# Shaping a nanobody around an exposed glycine

At the center of this site was a glycine on a short helix, where the absence of a side chain left the backbone open to an approaching binder. The target was a DUF427 domain-containing protein from an uncultured Shewanella species, and the binder was a nanobody. Nobody measured binding here; all structures and outcomes were computed.

Target: MSELTQHYADIKPSSQHVQFMLDGVIVANSHQALILKEVSPKGEFPPVWYIPVGDIIGTYLDKTNLHTFCPIKGEASYYSMNVNGTVYDNIVWYYSDPLPPVAAIKGYVSFDLSRVSHSIIS

Starting nanobody: QVQLQESGGGLVQAGGSLRLSCAVSGISVSDAFMYWYRQAPGKQRELVAIILIDGDTLYADSAKGRFTISRDNTKNTVYLQMDNLKPEDTAVYYCNAGRSGDRYWGQGTQVTVSS

Co-folded model of the target and the binder:
């Protein structure tokens, strides 16, 4: 058997109400989240929330030129957020053309959870 | 109050073109994520295209290369240009706006592509 084939993702919808906050300000709300669980040869990553891009408060967003690459998701694009005059760089990402294993996240975004907090409201 | 009103649907022969319009009031199209969805009889509603707040566009695989989403901020209107239409594009097309967790839907416009 080969451990080299163990890089994959499982995506499940959630009906939970998730709320995202940055510096005490609500920046997104969603009842239509996807929960992505990624497994790699180095182990499982914590689950990642993806929400429809329209569930973000768009007046906080500035597009950036940062692009990164994931071998199973594809190329990510980024937004920064400006909240009450404070800029949080490259804190939101999305995949405009996600690779087949994660095609369902097209039109969804995720957050840098080291800076953005979240709560399950139910 | 927010209202979305689609127009431009109709009957067209395969290979033809249509341009759908979505007139928006109550919010600015530049402040929202604007979507086109479609729903064929007996099928689930599916994404066709998105125009993001910054103007970048995303397309379903079935729409790439044939459909173009655009917006006119001065008319507060979103468009879907559909070229090289196929019978499988037959559906009701819906405009949708997403802003701050709120979703607003139009009533839809019928597109019928004859073989």
């Amino acid at each position: 058997m080969s451990e080299l084939t163990q890089h994959y993702a499982d995506i499940k919808p959630s009906s939970q109400h998730v709320q995202f906050m940055l510096d005490g300000v609500i920046v997104a709300n969603s009842h239509q989240a996807l929960i992505l669980k990624e497994v790699s040869p180095k182990g499982e990553f914590p689950p990642v929330w993806y929400i429809p891009v329209g569930d973000i408060i768009g007046t906080y967003l500035d597009k950036t030129n940062l692009h990164t690459f994931c071998p199973i998701k594809g190329e990510a694009s980024y937004y920064s957020m400006n909240v009450n005059g404070t800029v949080y760089d490259n804190i939101v990402w999305y995949y405009s053309d996600p690779l087949p294993p994660v095609a369902a996240i097209k039109g969804y975004v995720s957050f840098d959870l080291s800076r953005v907090s979240h709560s399950i409201i139910s | 109050q927010v209202q979305l009103q689609e127009s431009g649907g109709g009957l067209v022969q395969a290979g033809g073109s249509l341009r759908l319009s979505c007139a928006v009031s109550g919010i600015s199209v530049s402040d929202a994520f604007m979507y086109w969805y479609r729903q064929a009889p007996g099928k689930q509603r599916e994404l066709v295209a998105i125009i993001l707040i910054d103007g970048d566009t995303l397309y379903a695989d079935s729409a790439k290369g044939r459909f173009t989403i655009s917006r006119d901020n001065t008319k507060n209107t979103v468009y879907l240009q559909m070229d090289n239409l196929k019978p499988e594009d037959t559906a009701v097309y819906y405009c949708n706006a997403g802003r701050s967790g709120d979703r607003y839907w139009g009533q839809g416009t019928q597109v019928t592509v004859s073989s």

Numbering runs sequentially along each chain, without an antibody scheme, and all substitutions were in the binder. Initially, binder F33 and Y35 met that glycine, target G54. CDR2 reached target K63, Y79 and Y94, while CDR3 touched target D55 and I57.

## 1. F33->W + Y35->V + R99->L

This mutant was predicted to underperform the starting design. Binder F33 had packed against target V53, G54 and L61, Y35 had hydrogen-bonded to the G54 backbone, and R99 had only grazed G54. No reliable pose emerged, so the damage could not be localized.

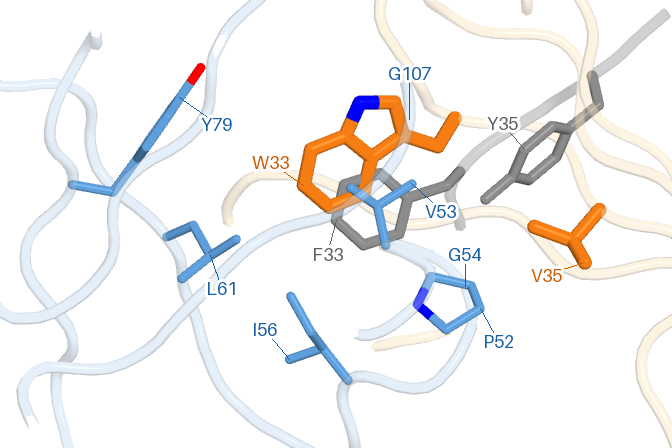
F33->W + Y35->V near target V53, G54 and L61, with old side chains gray, new ones orange and target residues blue. Here and below, any dashes link polar atoms that lie close in one sampled model; the text follows the consensus of the predictions, so the two can differ.

## 2. R99->Q + G101->R

With these substitutions, predicted affinity fell. Both CDR3 positions had been peripheral, with G101 brushing target N29, G54 and D55. The mutant could not be placed confidently; perhaps arginine was hard to accommodate where glycine had been.

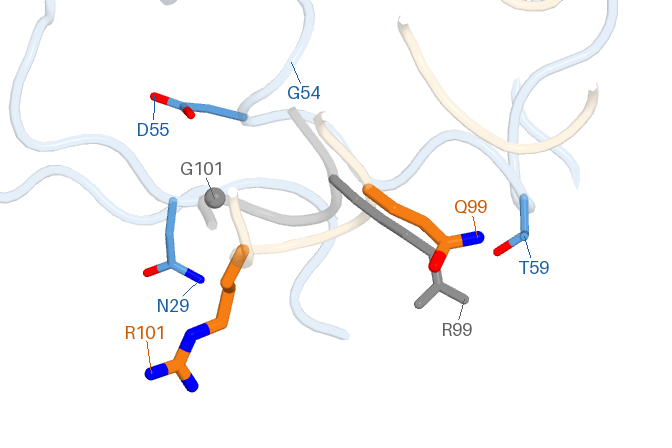
R99->Q + G101->R near target N29, G54 and D55.

## 3. F33->L + D54->L

This pair disfavored binding in the model, and its pose was uncertain. It removed the aromatic ring over target V53 and L61, along with the charge pairing binder D54 with target K63. Either loss could have mattered.

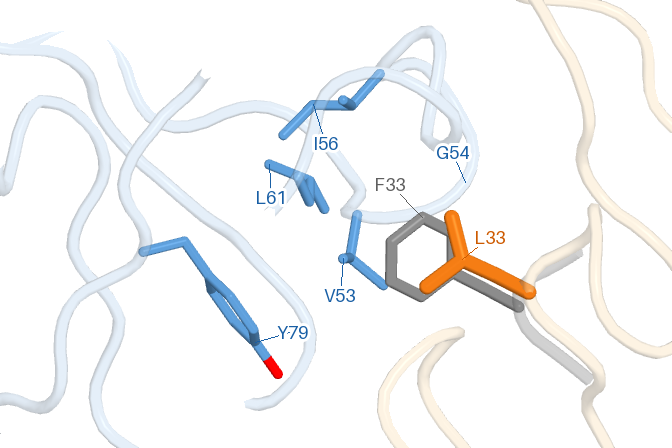
F33->L beside target V53, G54 and L61.

## 4. F33->Y + I50->S

This variant was predicted to bind less strongly, and no convincing complex formed. Tyrosine added a hydroxyl to a ring facing a largely nonpolar patch, while serine replaced an isoleucine that had skimmed target G107. Both added polarity, possibly where it was costly to bury.

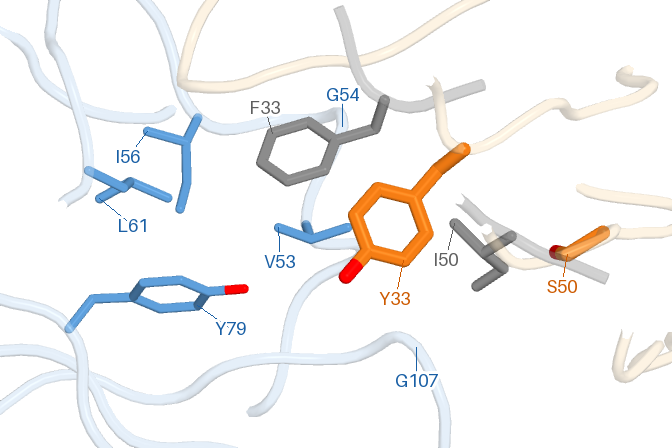
F33->Y + I50->S near target V53, L61 and G107.

## 5. Y35->V

Alone, Y35->V underperformed the starting design in the prediction and left the pose unresolved. Valine has neither tyrosine's reach nor its hydroxyl, suggesting that the hydrogen bond to the target G54 backbone helped seat the nanobody. This substitution may also have sufficed to weaken mutant 1.

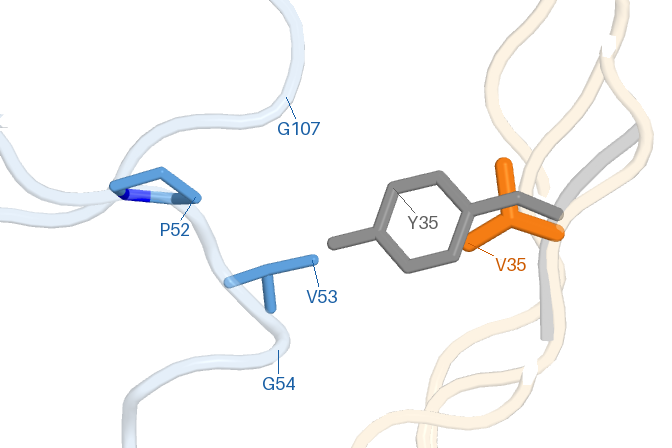
Y35->V near target V53 and G54.

## 6. L52->F + S100->N

Predicted affinity rose, making this the best design so far. Binder F52 kept leucine's contacts with target V53 and Y94 and also reached Y79, while N100 lay against target I57 as serine had. Elsewhere, binder D54 gained a hydrogen bond to Y79, and L58 met target K106. An aromatic ring between the tyrosines is an attractive explanation, though it was not tested alone.

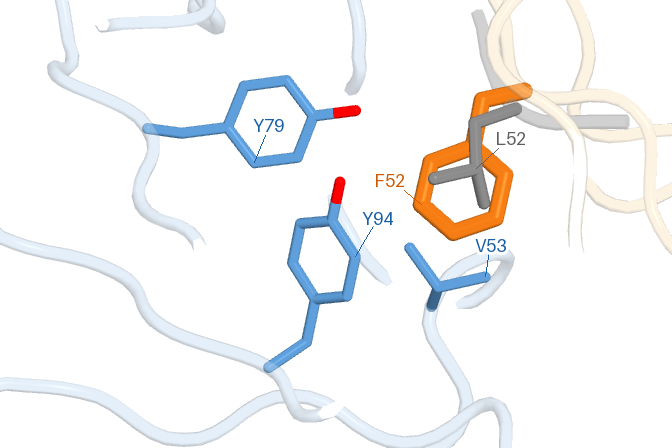
L52->F among target V53, Y79 and Y94.

## 7. D56->E

Applied to the best design so far, D56->E favored binding in the model and was kept. Glutamate preserved the salt bridge to target K63, and it also packed against and hydrogen-bonded to target Y94. Those additions apparently outweighed binder D54 losing touch with target Y79.

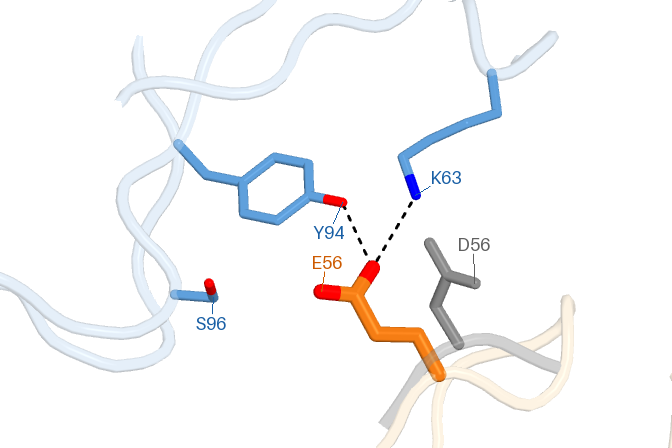
D56->E beside target K63 and Y94.

## 8. E56->P + R103->F

This variant was predicted to bind far less strongly, with no dependable pose. Proline could not reproduce the polar bonds of binder E56 to target K63 and Y94, and phenylalanine could not replace the R103 salt bridge to target D55. Removing complementary charges from both loops was probably costly.

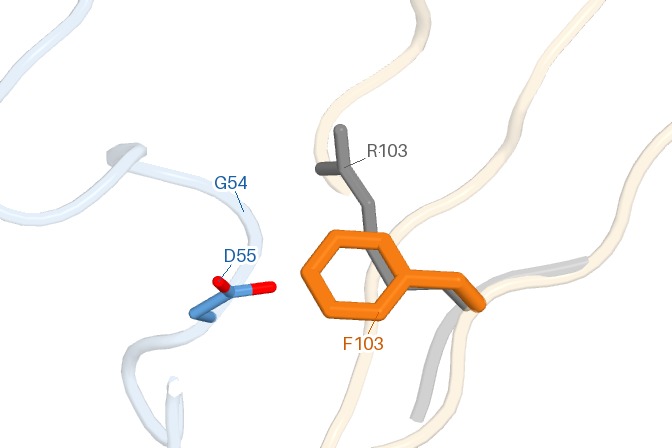
R103->F near target G54 and D55, with the variant laid onto the earlier design's pose.

## 9. I53->L + G98->A

This mutant was predicted to outperform the best design so far and replaced it. Binder L53 rested on target G58 just as isoleucine had, while the new methyl of A98 turned a glancing contact with target G54 into packing. A snugger fit against the glycines was plausible, but neither substitution could be credited separately.

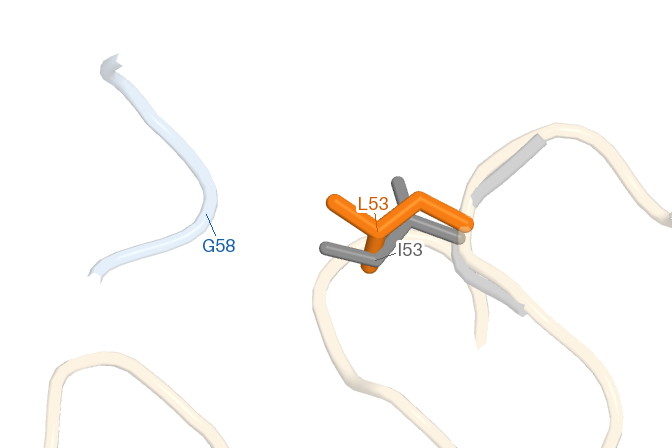
I53->L beside target G58.

## 10. E56->D + L58->I + G101->V

Predicted affinity increased, and all three substitutions were carried forward. Binder D56 kept the bonds to target K63 and Y94 but stopped packing on Y94, which I58 now contacted alongside S96 and K106. Binder V101 settled against target N29.

Nearby, binder I50 reached target V53, F52 packed on Y79, and F33 traded L61 for G58. Binder D54 lost its salt bridge to K63, and N100 left I57. The gain may have come from this broader repacking.

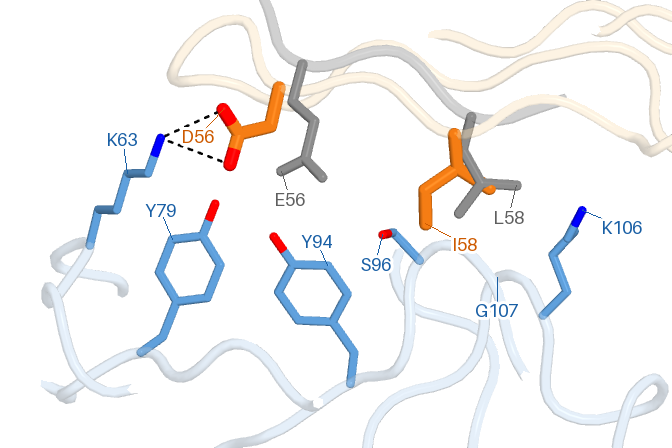
E56->D + L58->I near target K63, Y94, S96 and K106.

## 11. Y35->S + L53->I + D54->P

This set strongly disfavored binding in the model, which found no trustworthy pose. Serine was probably too short to reach the target G54 backbone. Binder L53 had by now been contacting target G58 and T59, and D54 had been hydrogen-bonding to target Y79, something proline's side chain cannot do.

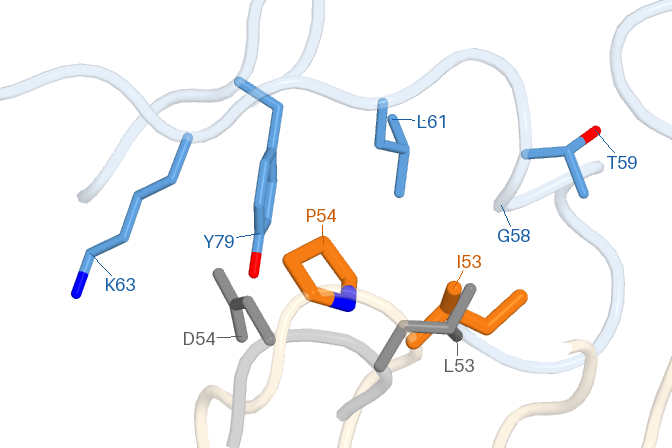
L53->I + D54->P near target G58, T59 and Y79.

## 12. D31->N + A98->G

This variant was predicted to bind much less strongly. Neither aspartate nor asparagine at binder position 31 held a steady contact, and glycine at 98 merely grazed target G54, where alanine had packed. These small contact changes did not explain so large a drop.

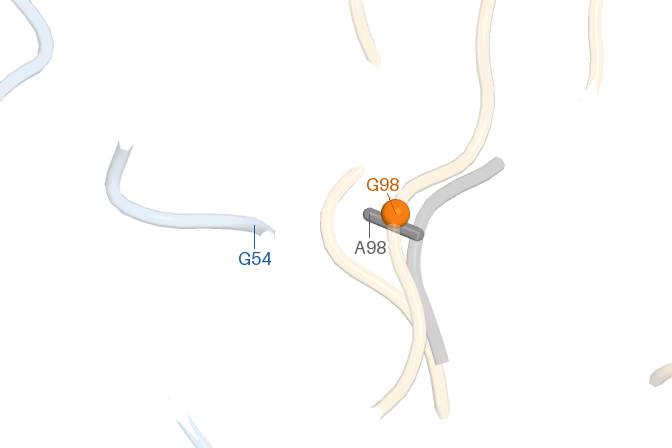
A98->G beside target G54.

## 13. Y35->W + L53->V + Y59->F

The prediction put this mutant far below the best design so far, without a settled pose. Tryptophan changed the bulk and hydrogen-bonding geometry facing target G54, and valine shortened the side chain over G58 and T59. Binder Y59 had bonded to target K106 through its backbone, which phenylalanine retains, making it the least obvious suspect.

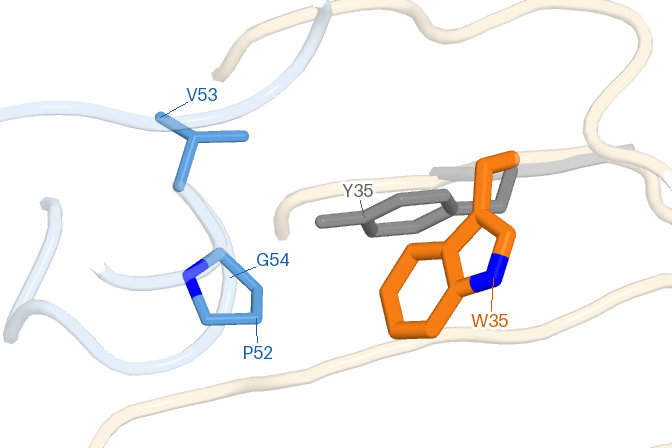
Y35->W near target V53 and G54, with the variant laid onto the earlier design's pose.

## 14. S28->T

Predicted affinity stayed about the same, and the substitution was not adopted. Neither serine nor threonine at this CDR1 position made lasting contact with the target.

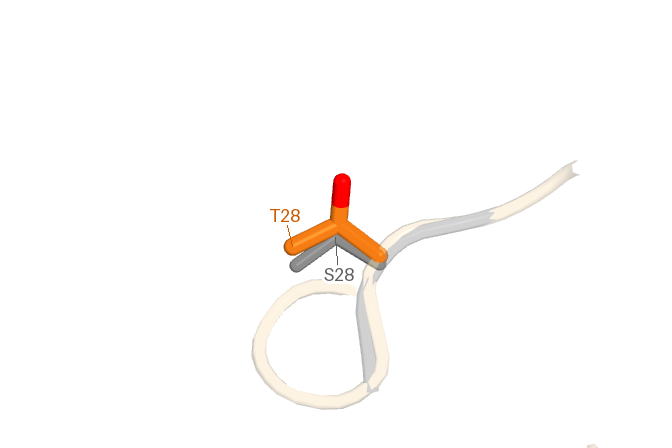
S28->T, with no target residue close enough to draw.

## 15. S28->P + L53->I

Together these disfavored binding in the model. Binder P28 stayed clear of the target, while I53 kept target G58 but lost T59. Binder F33 also lost G58, and I58 lost Y94. Leucine's shape may have suited this surface better, although proline could have disturbed CDR1.

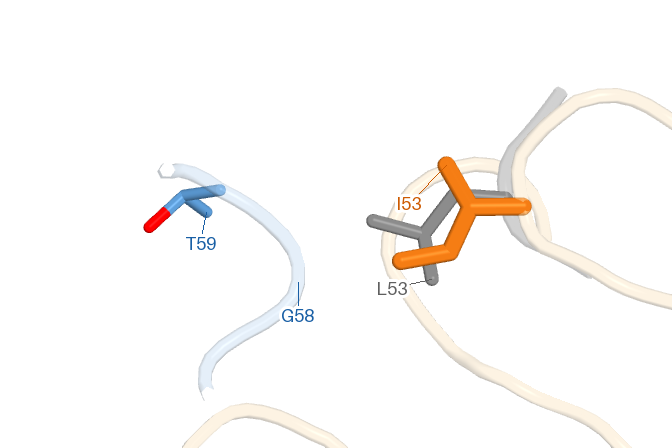
L53->I beside target G58 and T59.

## 16. F52->V + D56->P

This variant was predicted to bind far more weakly and could not be docked with confidence. Valine removed the ring spanning target V53, Y79 and Y94, while proline removed the acid serving K63 and Y94. CDR2 probably lost both packing and polar support.

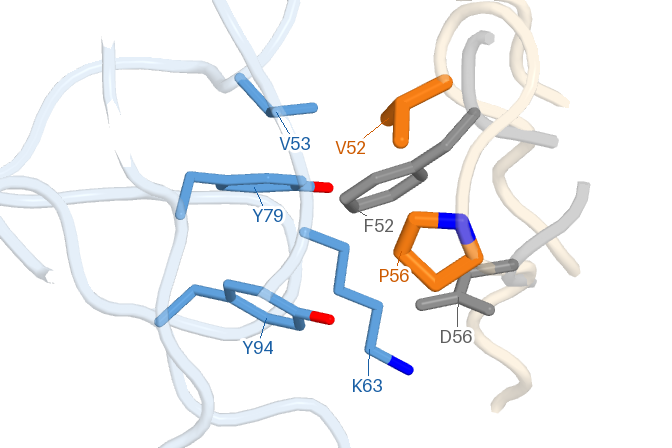
F52->V + D56->P near target V53, K63, Y79 and Y94.

## 17. S28->T + A98->G + R99->F

This mutant outperformed the best design so far in the prediction and was kept. Binder T28 remained out of contact, G98 gave up alanine's packing on target G54, and F99 only brushed G54. Elsewhere, binder D31 met target T59, F33 regained L61, and V101 reached I57. Binder D54 left Y79, and D56 lost its hydrogen bond to Y94.

A subtle reseating may explain the gain. Since A98->G also appeared in mutant 12, alanine was evidently dispensable in this context, and D31->N may have contributed to that earlier drop.

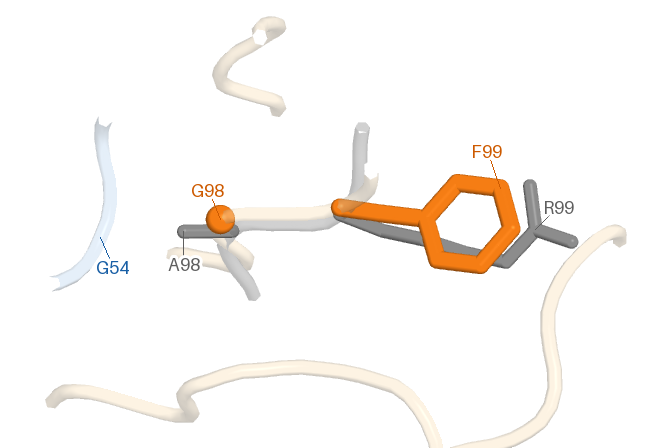
A98->G + R99->F near target G54.

## What this target wants

Mutant 17 was the best overall, with a confidently modelled interface and predicted binding far better than at the start.

Final nanobody: QVQLQESGGGLVQAGGSLRLSCAVSGITVSDAFMYWYRQAPGKQRELVAIIFLDGDTIYADSAKGRFTISRDNTKNTVYLQMDNLKPEDTAVYYCNAGFNVDRYWGQGTQVTVSS

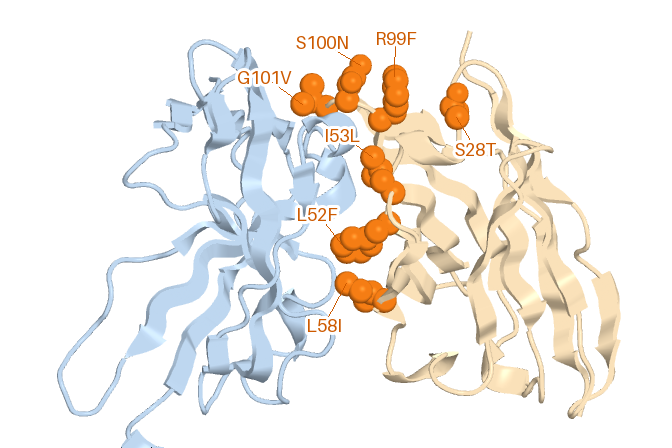
The final complex, with the target pale blue, the binder pale orange and side chains that differ from the start as orange spheres.

The predictions favored close coverage of target V53, G54 and G58. That meant binder F33 across the nonpolar patch, Y35 hydrogen-bonding to the G54 backbone, and leucine at 53 over G58 and T59. Beside these, the better designs placed F52 against target Y79 and Y94, I58 against Y94 and K106, and V101 against A28, N29 and I57.

Around this core, they retained complementary charges: binder D54 and an acid at 56 for target K63, and R103 for target D55. Framework D61 and K64 paired with target K106 and D97 respectively, but were never varied.

The predictions argued most directly against valine in place of Y35. Other replacements of F33 or Y35, prolines at 54 or 56, and a return to beta-branched residues at 53 also accompanied losses, though always alongside other substitutions, so those warnings are less certain.